# Reshaping an antibody against a bacteriocin immunity protein

The target was a bacteriocin immunity protein from *Enterococcus cecorum*, or possibly one domain of it. Nothing was measured: every structure and outcome here is a computational prediction.

Target sequence: MHVHEVKNYIHQLYNLLIKRKNESTAIYDITDCLFQVYQKVELVKNPEMMISALSNYIYVVSLNGRVQYSKEEANIISKIAQSGNAAGLNVKYRSDYTDKSQFYSFIERIPYREQKR

Starting antibody Fv: VH: EVQLQESGPSLVKPSQTLSLTCSVTGDSDSSGHWSWIRKFPGNKLEYMGYILGGGSTEYHPSLKSRISITRDTSKNQHYLQLSSVTTEDTATYYCANFFLEYWGEGTLVTVSA VL: DIVLTQSPATLSVTPGDSVSLSCRASQSVNKYLHWYQQKSHESPRLLIKYVSTLASGIPSRFSGSGSGTDFTLSINSVETEDFGMYFCQQDKSLRVTFGGGTKLEIK

Co-folded model of the target and the binder:
Amino acid sequence: MHVHEVKNYIHQLYNLLIKRKNESTAIYDITDCLFQVYQKVELVKNPEMMISALSNYIYVVSLNGRVQYSKEEANIISKIAQSGNAAGLNVKYRSDYTDKSQFYSFIERIPYREQKR
Amino acid sequence: EVQLQESGPSLVKPSQTLSLTCSVTGDSDSSGHWSWIRKFPGNKLEYMGYILGGGSTEYHPSLKSRISITRDTSKNQHYLQLSSVTTEDTATYYCANFFLEYWGEGTLVTVSA
Amino acid sequence: DIVLTQSPATLSVTPGDSVSLSCRASQSVNKYLHWYQQKSHESPRLLIKYVSTLASGIPSRFSGSGSGTDFTLSINSVETEDFGMYFCQQDKSLRVTFGGGTKLEIK
């Protein structure tokens, strides 16, 4: 995995999503996690696992929040997901995909978004 | 579009605290991440530090004992304080987003007796 | 600190010339190298991010290349609005640094 390429995709997606107006809490939750992974992916022991967890988070939170993506956004999300494929089958069966705290250390403040659905 | 504008005094006496405000408009998300940069006479740029949407900060080690970056999300403002200034702190001060893509106009601060 | 050394310090050219500006890092910054333009009395303007990705609204006559420690900004057919200062910037490390700049001036 070329970590700098996936960070560029994360950055692009962050910029696209943060420009959306009057959006559901799902979009804000996703941008929070995009930024956290951007900051941390080069520092963690297994970057592929972190990217896979991010991709799963985006997928499930988007579905629950009924988020619709443009073609450009969907393409970038697909590129991020492809970058995490090397993590293998175990990642798909292990994590709580909606748990935002998985991207934060215990001393970091996790932003709370008002609407939980 | 996101716009940033610095404000504060243009003249500060040595040993005092330099205080600047960055006002952000056109950004509807209170979780923005912001940077401060300064440009010395002679065109040298120095990254000073950042504040994240959650309030976490990181500072250039040479400034860490003198710098404070804070925010007021209700006003869409963030602030730079630099204590114990000397004439070597004379510079144009900029605020920018975390990724350094959008910069304010900059404000010249002169430190002089 | 990662030191970014830009050369030449000044480059004098005629509009229509093609030019290359160099940025060298004291240690590898991988692809975390970005380029800015700053004209007199203006704020820095992002030109290129991640070595070679053009920023929004930047003309295609600007391009970037390199990796690791050796990076180049190229301007194909310089226009009169291109004169000014150019800075490279790295964010591979927490201690973000800028190069000393190259002044592009009319011959």

H: and L: mark the antibody's heavy and light chains, each numbered sequentially, and unprefixed residues belong to the target.

The starting design sat on a largely helical surface. In CDR-H3, H:F99 lay against H11, Y14, F35 and Y38, while H:E101 hydrogen-bonded to H11 and N15. H:H33, H:L52 and H:F98 gathered around F35, and H:D29 formed a salt bridge with R113. The light chain covered H4, K7, N8 and E42. Each trial modified the best design so far, called the template.

## Trial 1

H:F98L + L:Y32W + L:D91E altered CDRs H3, L1 and L3. H:F98 had rested on F35 and Q39, and L:D91 grazed Y38. L:Y32 contacted H4, K7 and E42, hydrogen-bonding to the last.

Predicted binding was much weaker, and the template stayed. No reliable pose emerged. Tryptophan lacks tyrosine's hydroxyl and may have crowded its site, but the other swaps could equally be responsible.

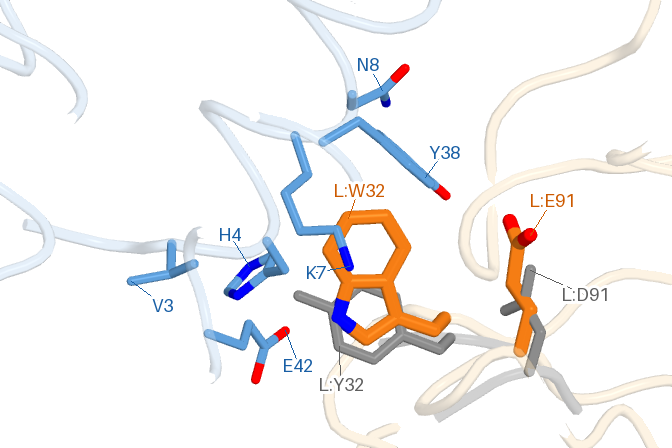
L:Y32W and L:D91E overlaid on the template's pose near K7, Y38 and E42, with old side chains gray, new ones orange and target residues blue. Throughout, dashed lines are the polar contacts of just the one model drawn; the text counts only contacts that most of the models share.

## Trial 2

Next came H:G53S + L:K31H + L:L94K. Of the original residues, only L:K31 in CDR-L1 had a steady contact, against H4.

Predicted binding was stronger, and this became the template. L:H31 both packed against H4 and hydrogen-bonded to it, a plausible benefit of a ring that can donate or accept such bonds. The other new residues found no lasting partners. The gain came even though H:D29 lost Y28 and R113, and H:G54 lost a backbone bond to R109.

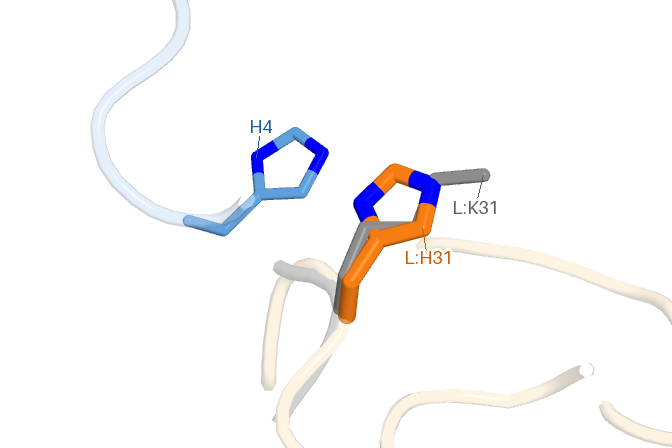
L:K31H beside the target's H4.

## Trial 3

H:S30H + H:S53D + H:E101G touched every heavy-chain CDR. H:S30 had hydrogen-bonded to R113 and H:E101 to H11 and N15, while H:S53 had no regular partner.

The swaps were predicted to diminish binding sharply and were dropped. The complex could not be placed confidently. Glycine cannot supply glutamate's side-chain hydrogen bonds, which is one likely cost.

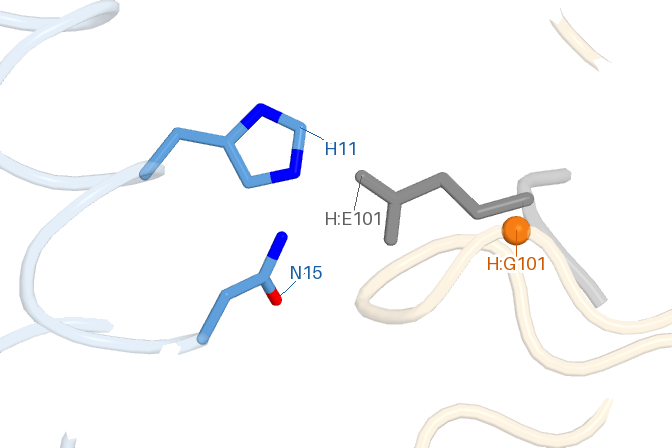
H:E101G overlaid on the template's pose near H11 and N15.

## Trial 4

This trial combined H:Y50F + H:F99L + L:Y32L + L:D91H. H:Y50 had brushed Q39, and L:D91 had brushed Y38. H:F99 occupied the aromatic patch around Y14 and F35, and L:Y32 bonded to E42.

The template remained, as predicted binding fell steeply and the pose was uncertain. Leucine probably covered the aromatic patch less well, and at L:32 it could offer E42 no side-chain hydrogen bond.

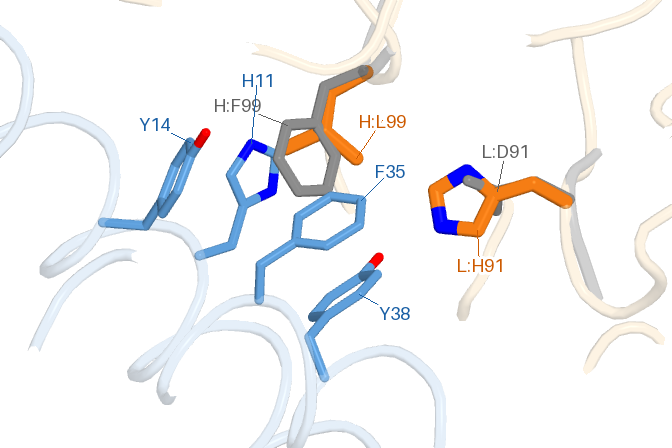
H:F99L and L:D91H overlaid on the template's pose near H11, Y14, F35 and Y38.

## Trial 5

In H:S30T + H:F98H + L:Y50F, the outgoing serine had bonded to R113 and the phenylalanine had leaned on F35. L:Y50, in CDR-L2, packed against N8 and H11 and hydrogen-bonded to H11 and Y38.

Much weaker predicted binding ruled the set out. Without a trustworthy pose the cause was unclear, though removing the L:Y50 hydroxyl would eliminate that side chain's hydrogen bonds.

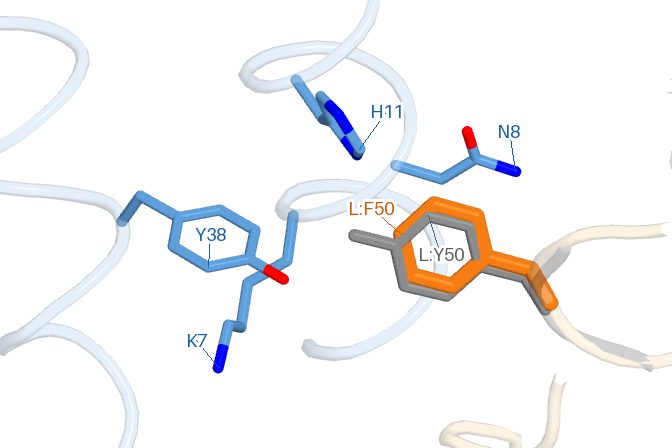
L:Y50F overlaid on the template's pose near N8, H11 and Y38.

## Trial 6

H:F99L + H:Y102R + L:Y32F + L:Y50R replaced aromatic residues in both chains. H:F99 and L:Y50 had shared H11 and Y38, L:Y32 bonded to E42, and H:Y102 skimmed K19.

This was predicted to diminish binding greatly, leaving the template in place. No dependable pose formed. The swaps disturbed both packing and hydrogen bonding, and may have brought positive charge too near K19.

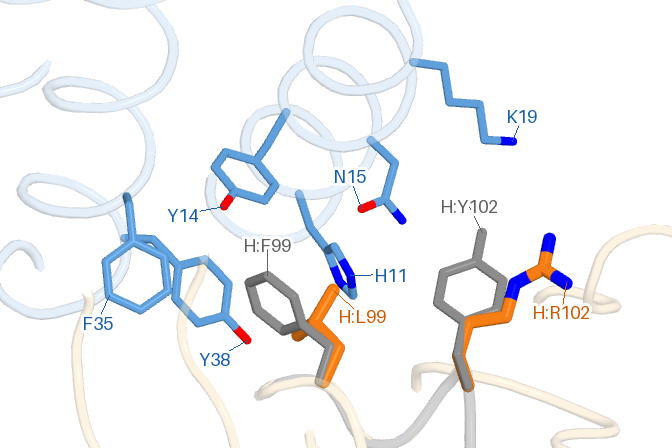
H:F99L and H:Y102R overlaid on the template's pose near Y14, K19 and F35.

## Trial 7

L:Y32R + L:T53D + L:D91S changed each light-chain CDR. L:Y32 had lain against H4, K7 and E42, L:T53 hydrogen-bonded to N8, and L:D91 lightly touched Y38.

Predicted binding was far weaker, with no credible pose, and the swaps were discarded. Adding arginine and removing aspartate near the positive K7 may have been unfavorable.

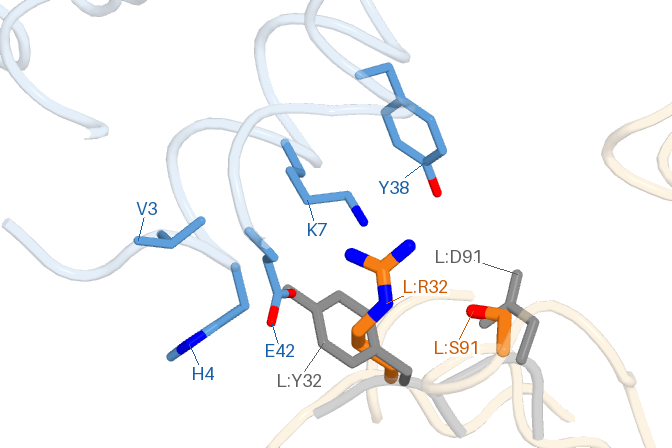
L:Y32R and L:D91S overlaid on the template's pose near K7, Y38 and E42.

## Trial 8

H:G54S + H:S56N + L:Y32S joined changes at CDR-H2 residues lacking steady contacts with a replacement of the tyrosine on H4, K7 and E42.

The combination was predicted to boost binding and became the template. L:S32 hydrogen-bonded to K7 and E42, while both CDR-H2 newcomers just reached R109. Elsewhere, H:H33 gained a bond to Y14, H:Y50 gained one to Q39, and H:F98 met Y38. Serine may have kept a useful hydroxyl while letting the antibody settle closer, although its effect was not isolated.

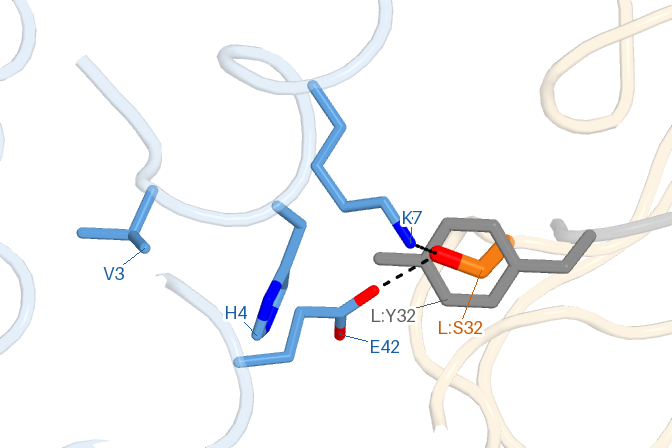
L:Y32S near H4, K7 and E42.

## Trial 9

The swaps were H:S31K + H:H33V + H:F98G + L:S52T. H:S31 had grazed Y14 and I18, H:H33 bonded to Y14 and rested on F35, and H:F98 packed against F35 and Y38. L:S52 had no stable contact.

Predicted binding grew stronger, so all were carried forward. H:K31 lay against Y28, and H:V33 packed on Y14 and F35, bonding to Y14 through its backbone. H:G98 scarcely reached F35, and L:T52 stayed free. H:Y50 traded its Q39 bond for contact with F35, while H:L52 moved from F35 to D32 and Q36. Removing bulk may have allowed this repacking.

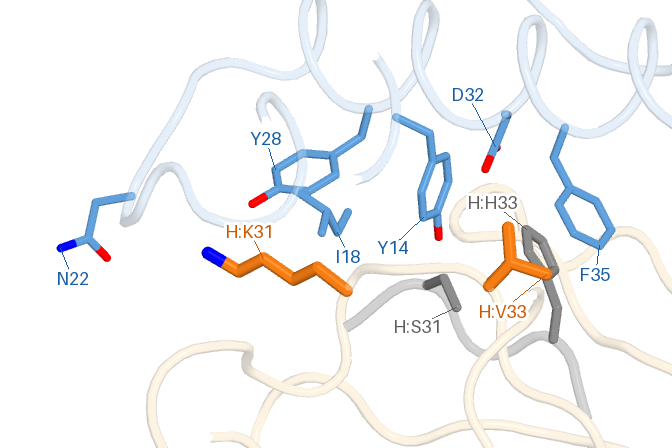
H:H33V and H:S31K near Y14, Y28 and F35.

## Trial 10

H:G26L + H:L52F + L:D91Q + L:K92Y followed. H:G26 had skimmed K21, and H:L52 lay on D32 and Q36. In CDR-L3, L:D91 and L:K92 both bonded to K7 through their backbones. The aspartate also bonded to Y38, and the lysine packed against E42.

Predicted binding dropped heavily, and the template was kept. The pose shifted: L:Q91 now bonded to S105 and touched I107, while the other new residues had no steady contacts. Disrupting the CDR-L3 network may have displaced the antibody.

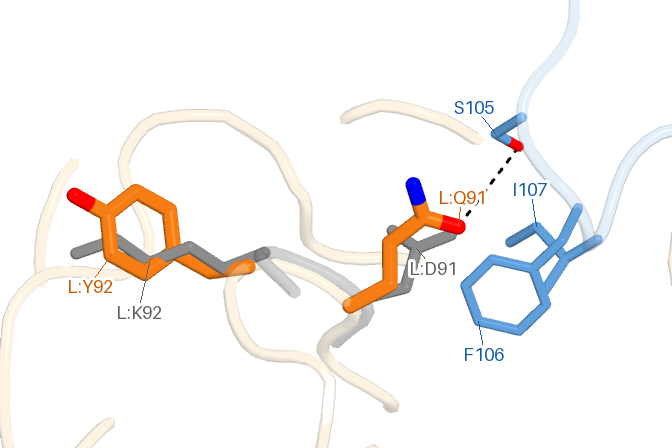
L:D91Q and L:K92Y near S105, F106 and I107, with the old binder overlaid on the new pose.

## Trial 11

Before H:N56K + L:S32H + L:S93V, H:N56 had brushed E108 and R109, L:S32 bonded to K7 and E42, and L:S93 rested on L43.

The set was rejected for much weaker predicted binding. No pose was convincing, but histidine may have been unable to reproduce serine's bonds in the space available.

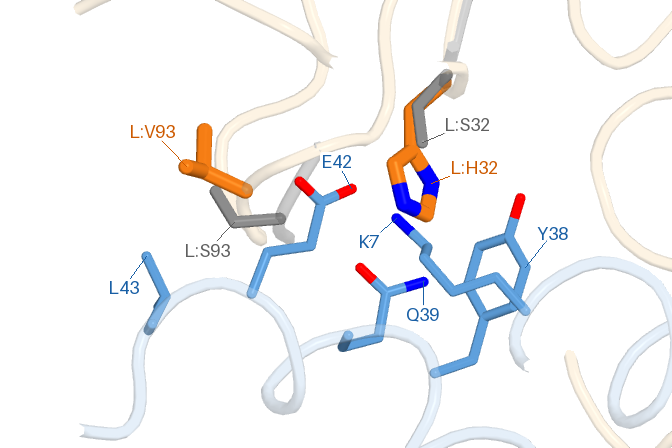
L:S32H and L:S93V overlaid on the template's pose near K7, E42 and L43.

## Trial 12

H:L52S + L:S93T + L:R95P replaced the leucine on D32 and Q36, the serine on L43, and an arginine with no consistent contact.

These swaps were predicted to diminish binding substantially and were not kept. H:S52 only grazed D32, L:T93 only grazed L43, and L:P95 remained unengaged. H:V33 also lost its packing on Y14. Serine was probably too short to fill leucine's place, and proline may have altered CDR-L3's shape.

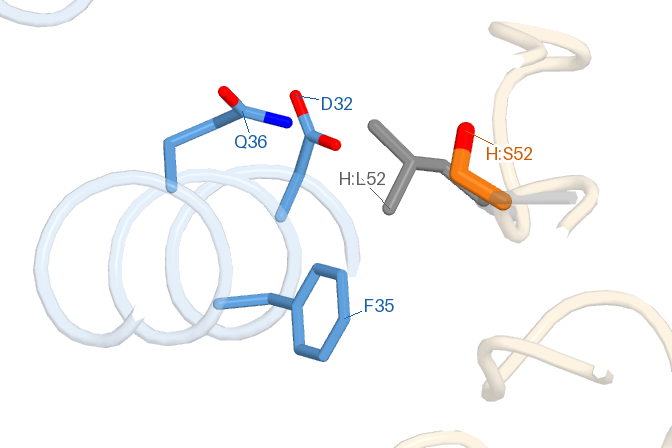
H:L52S near D32, F35 and Q36.

## Trial 13

H:D29S + H:L52F + H:F99W involved a now unpartnered aspartate, the leucine on D32 and Q36, and the phenylalanine on H11, Y14, F35 and Y38.

Predicted binding was far weaker, so the template stood. H:W99 kept the same neighbors, H:F52 turned to F35, and H:S29 stayed free. H:S53 lost its bond to Y28 and its backbone bond to D32. The larger rings may have pushed CDR-H2 out of position.

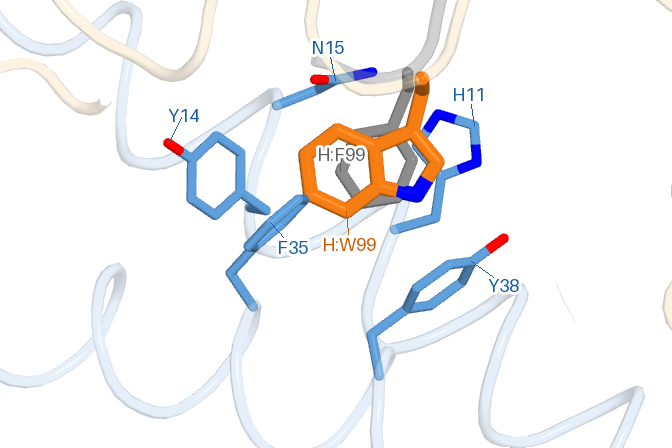
H:F99W among H11, Y14, F35 and Y38.

## Trial 14

In H:S28E + H:G32I + L:K94D, the CDR-H1 positions had only light contacts, around Y14, I18 and K21. L:K94 packed against Q39 and bonded to it through the backbone.

Weaker predicted binding left the template unchanged. H:E28 grazed I18 and K19, H:I32 packed on I18, and L:D94 preserved the Q39 contacts. H:Y50 gained a bond to Q36, while H:S53 lost its bond to Y28. These contacts did not clearly explain the decline.

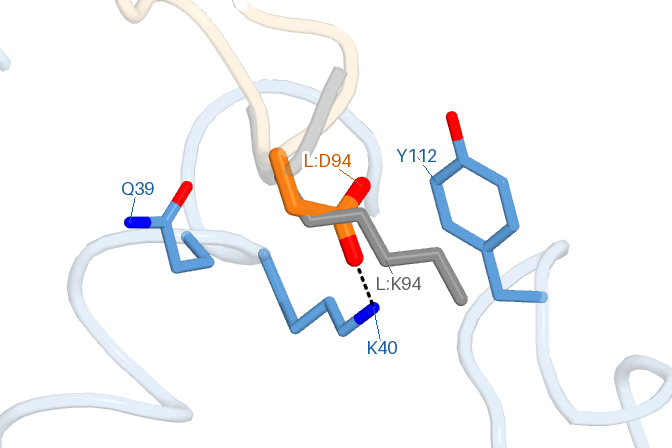
L:K94D near Q39, K40 and Y112.

## Trial 15

H:S53P + H:N56G + L:K92Y altered CDRs H2 and L3. H:S53 had hydrogen-bonded to D32 and the Y28 backbone, and H:N56 skimmed E108 and R109. L:K92 contacted K7 and E42.

The swaps were predicted to diminish binding and were set aside. H:P53 merely brushed R113, and H:G56 had no steady partner. L:Y92 packed on E42 and L43 and bonded to the E42 backbone, but lost K7. Proline has neither a hydroxyl nor a backbone NH, which probably undid the attachment to D32.

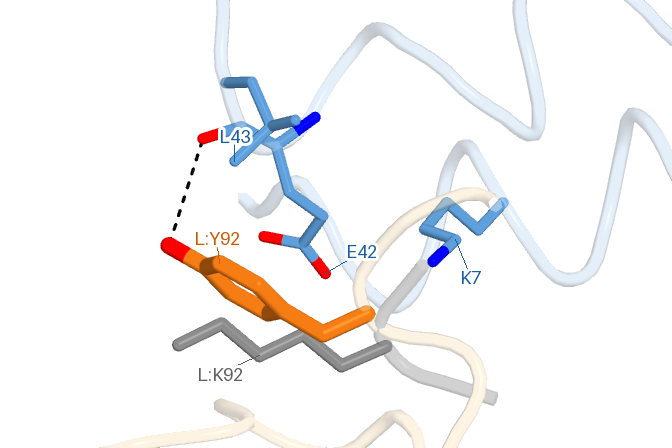
L:K92Y near K7, E42 and L43.

## What this target wants

The best design came from trial 9 and included the swaps from trials 2 and 8. Its interface was modelled confidently, and its predicted binding was much stronger than the starting design's.

Final design: VH: EVQLQESGPSLVKPSQTLSLTCSVTGDSDSKGVWSWIRKFPGNKLEYMGYILSSGNTEYHPSLKSRISITRDTSKNQHYLQLSSVTTEDTATYYCANGFLEYWGEGTLVTVSA VL: DIVLTQSPATLSVTPGDSVSLSCRASQSVNHSLHWYQQKSHESPRLLIKYVTTLASGIPSRFSGSGSGTDFTLSINSVETEDFGMYFCQQDKSKRVTFGGGTKLEIK

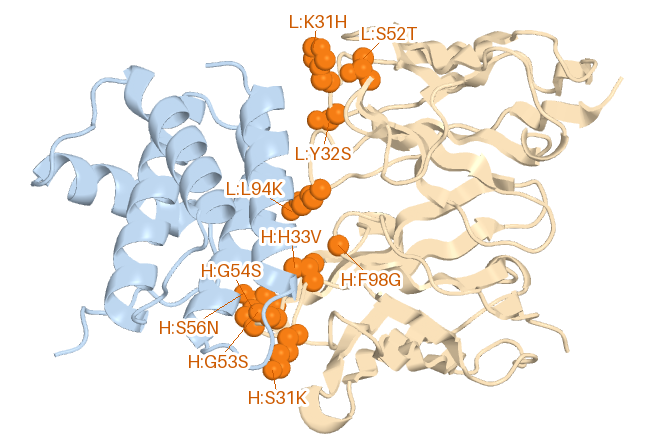
The final complex, with the target pale blue, the binder pale orange and side chains differing from the start as orange spheres.

Swaps always came in groups, so preferences at single positions are inferences. At the center, the predictions favored phenylalanine at H:99 against H11, Y14, F35 and Y38, with compact valine at H:33 and room left by glycine at H:98. H:E101 and the hydroxyl-bearing L:Y50 supplied hydrogen bonds around H11.

Toward the edges, they favored small polar side chains: L:S32 between K7 and E42, L:D91 at Y38, and H:S53 at Y28 and D32. Leucine suited H:52, histidine at L:31 met H4, and the CDR-L3 backbone held K7 and Q39.

The predictions argued against resizing H:52 or H:99, putting proline at H:53, restoring bulk at L:32, or stripping the hydrogen-bonding groups from H:E101 and L:Y50.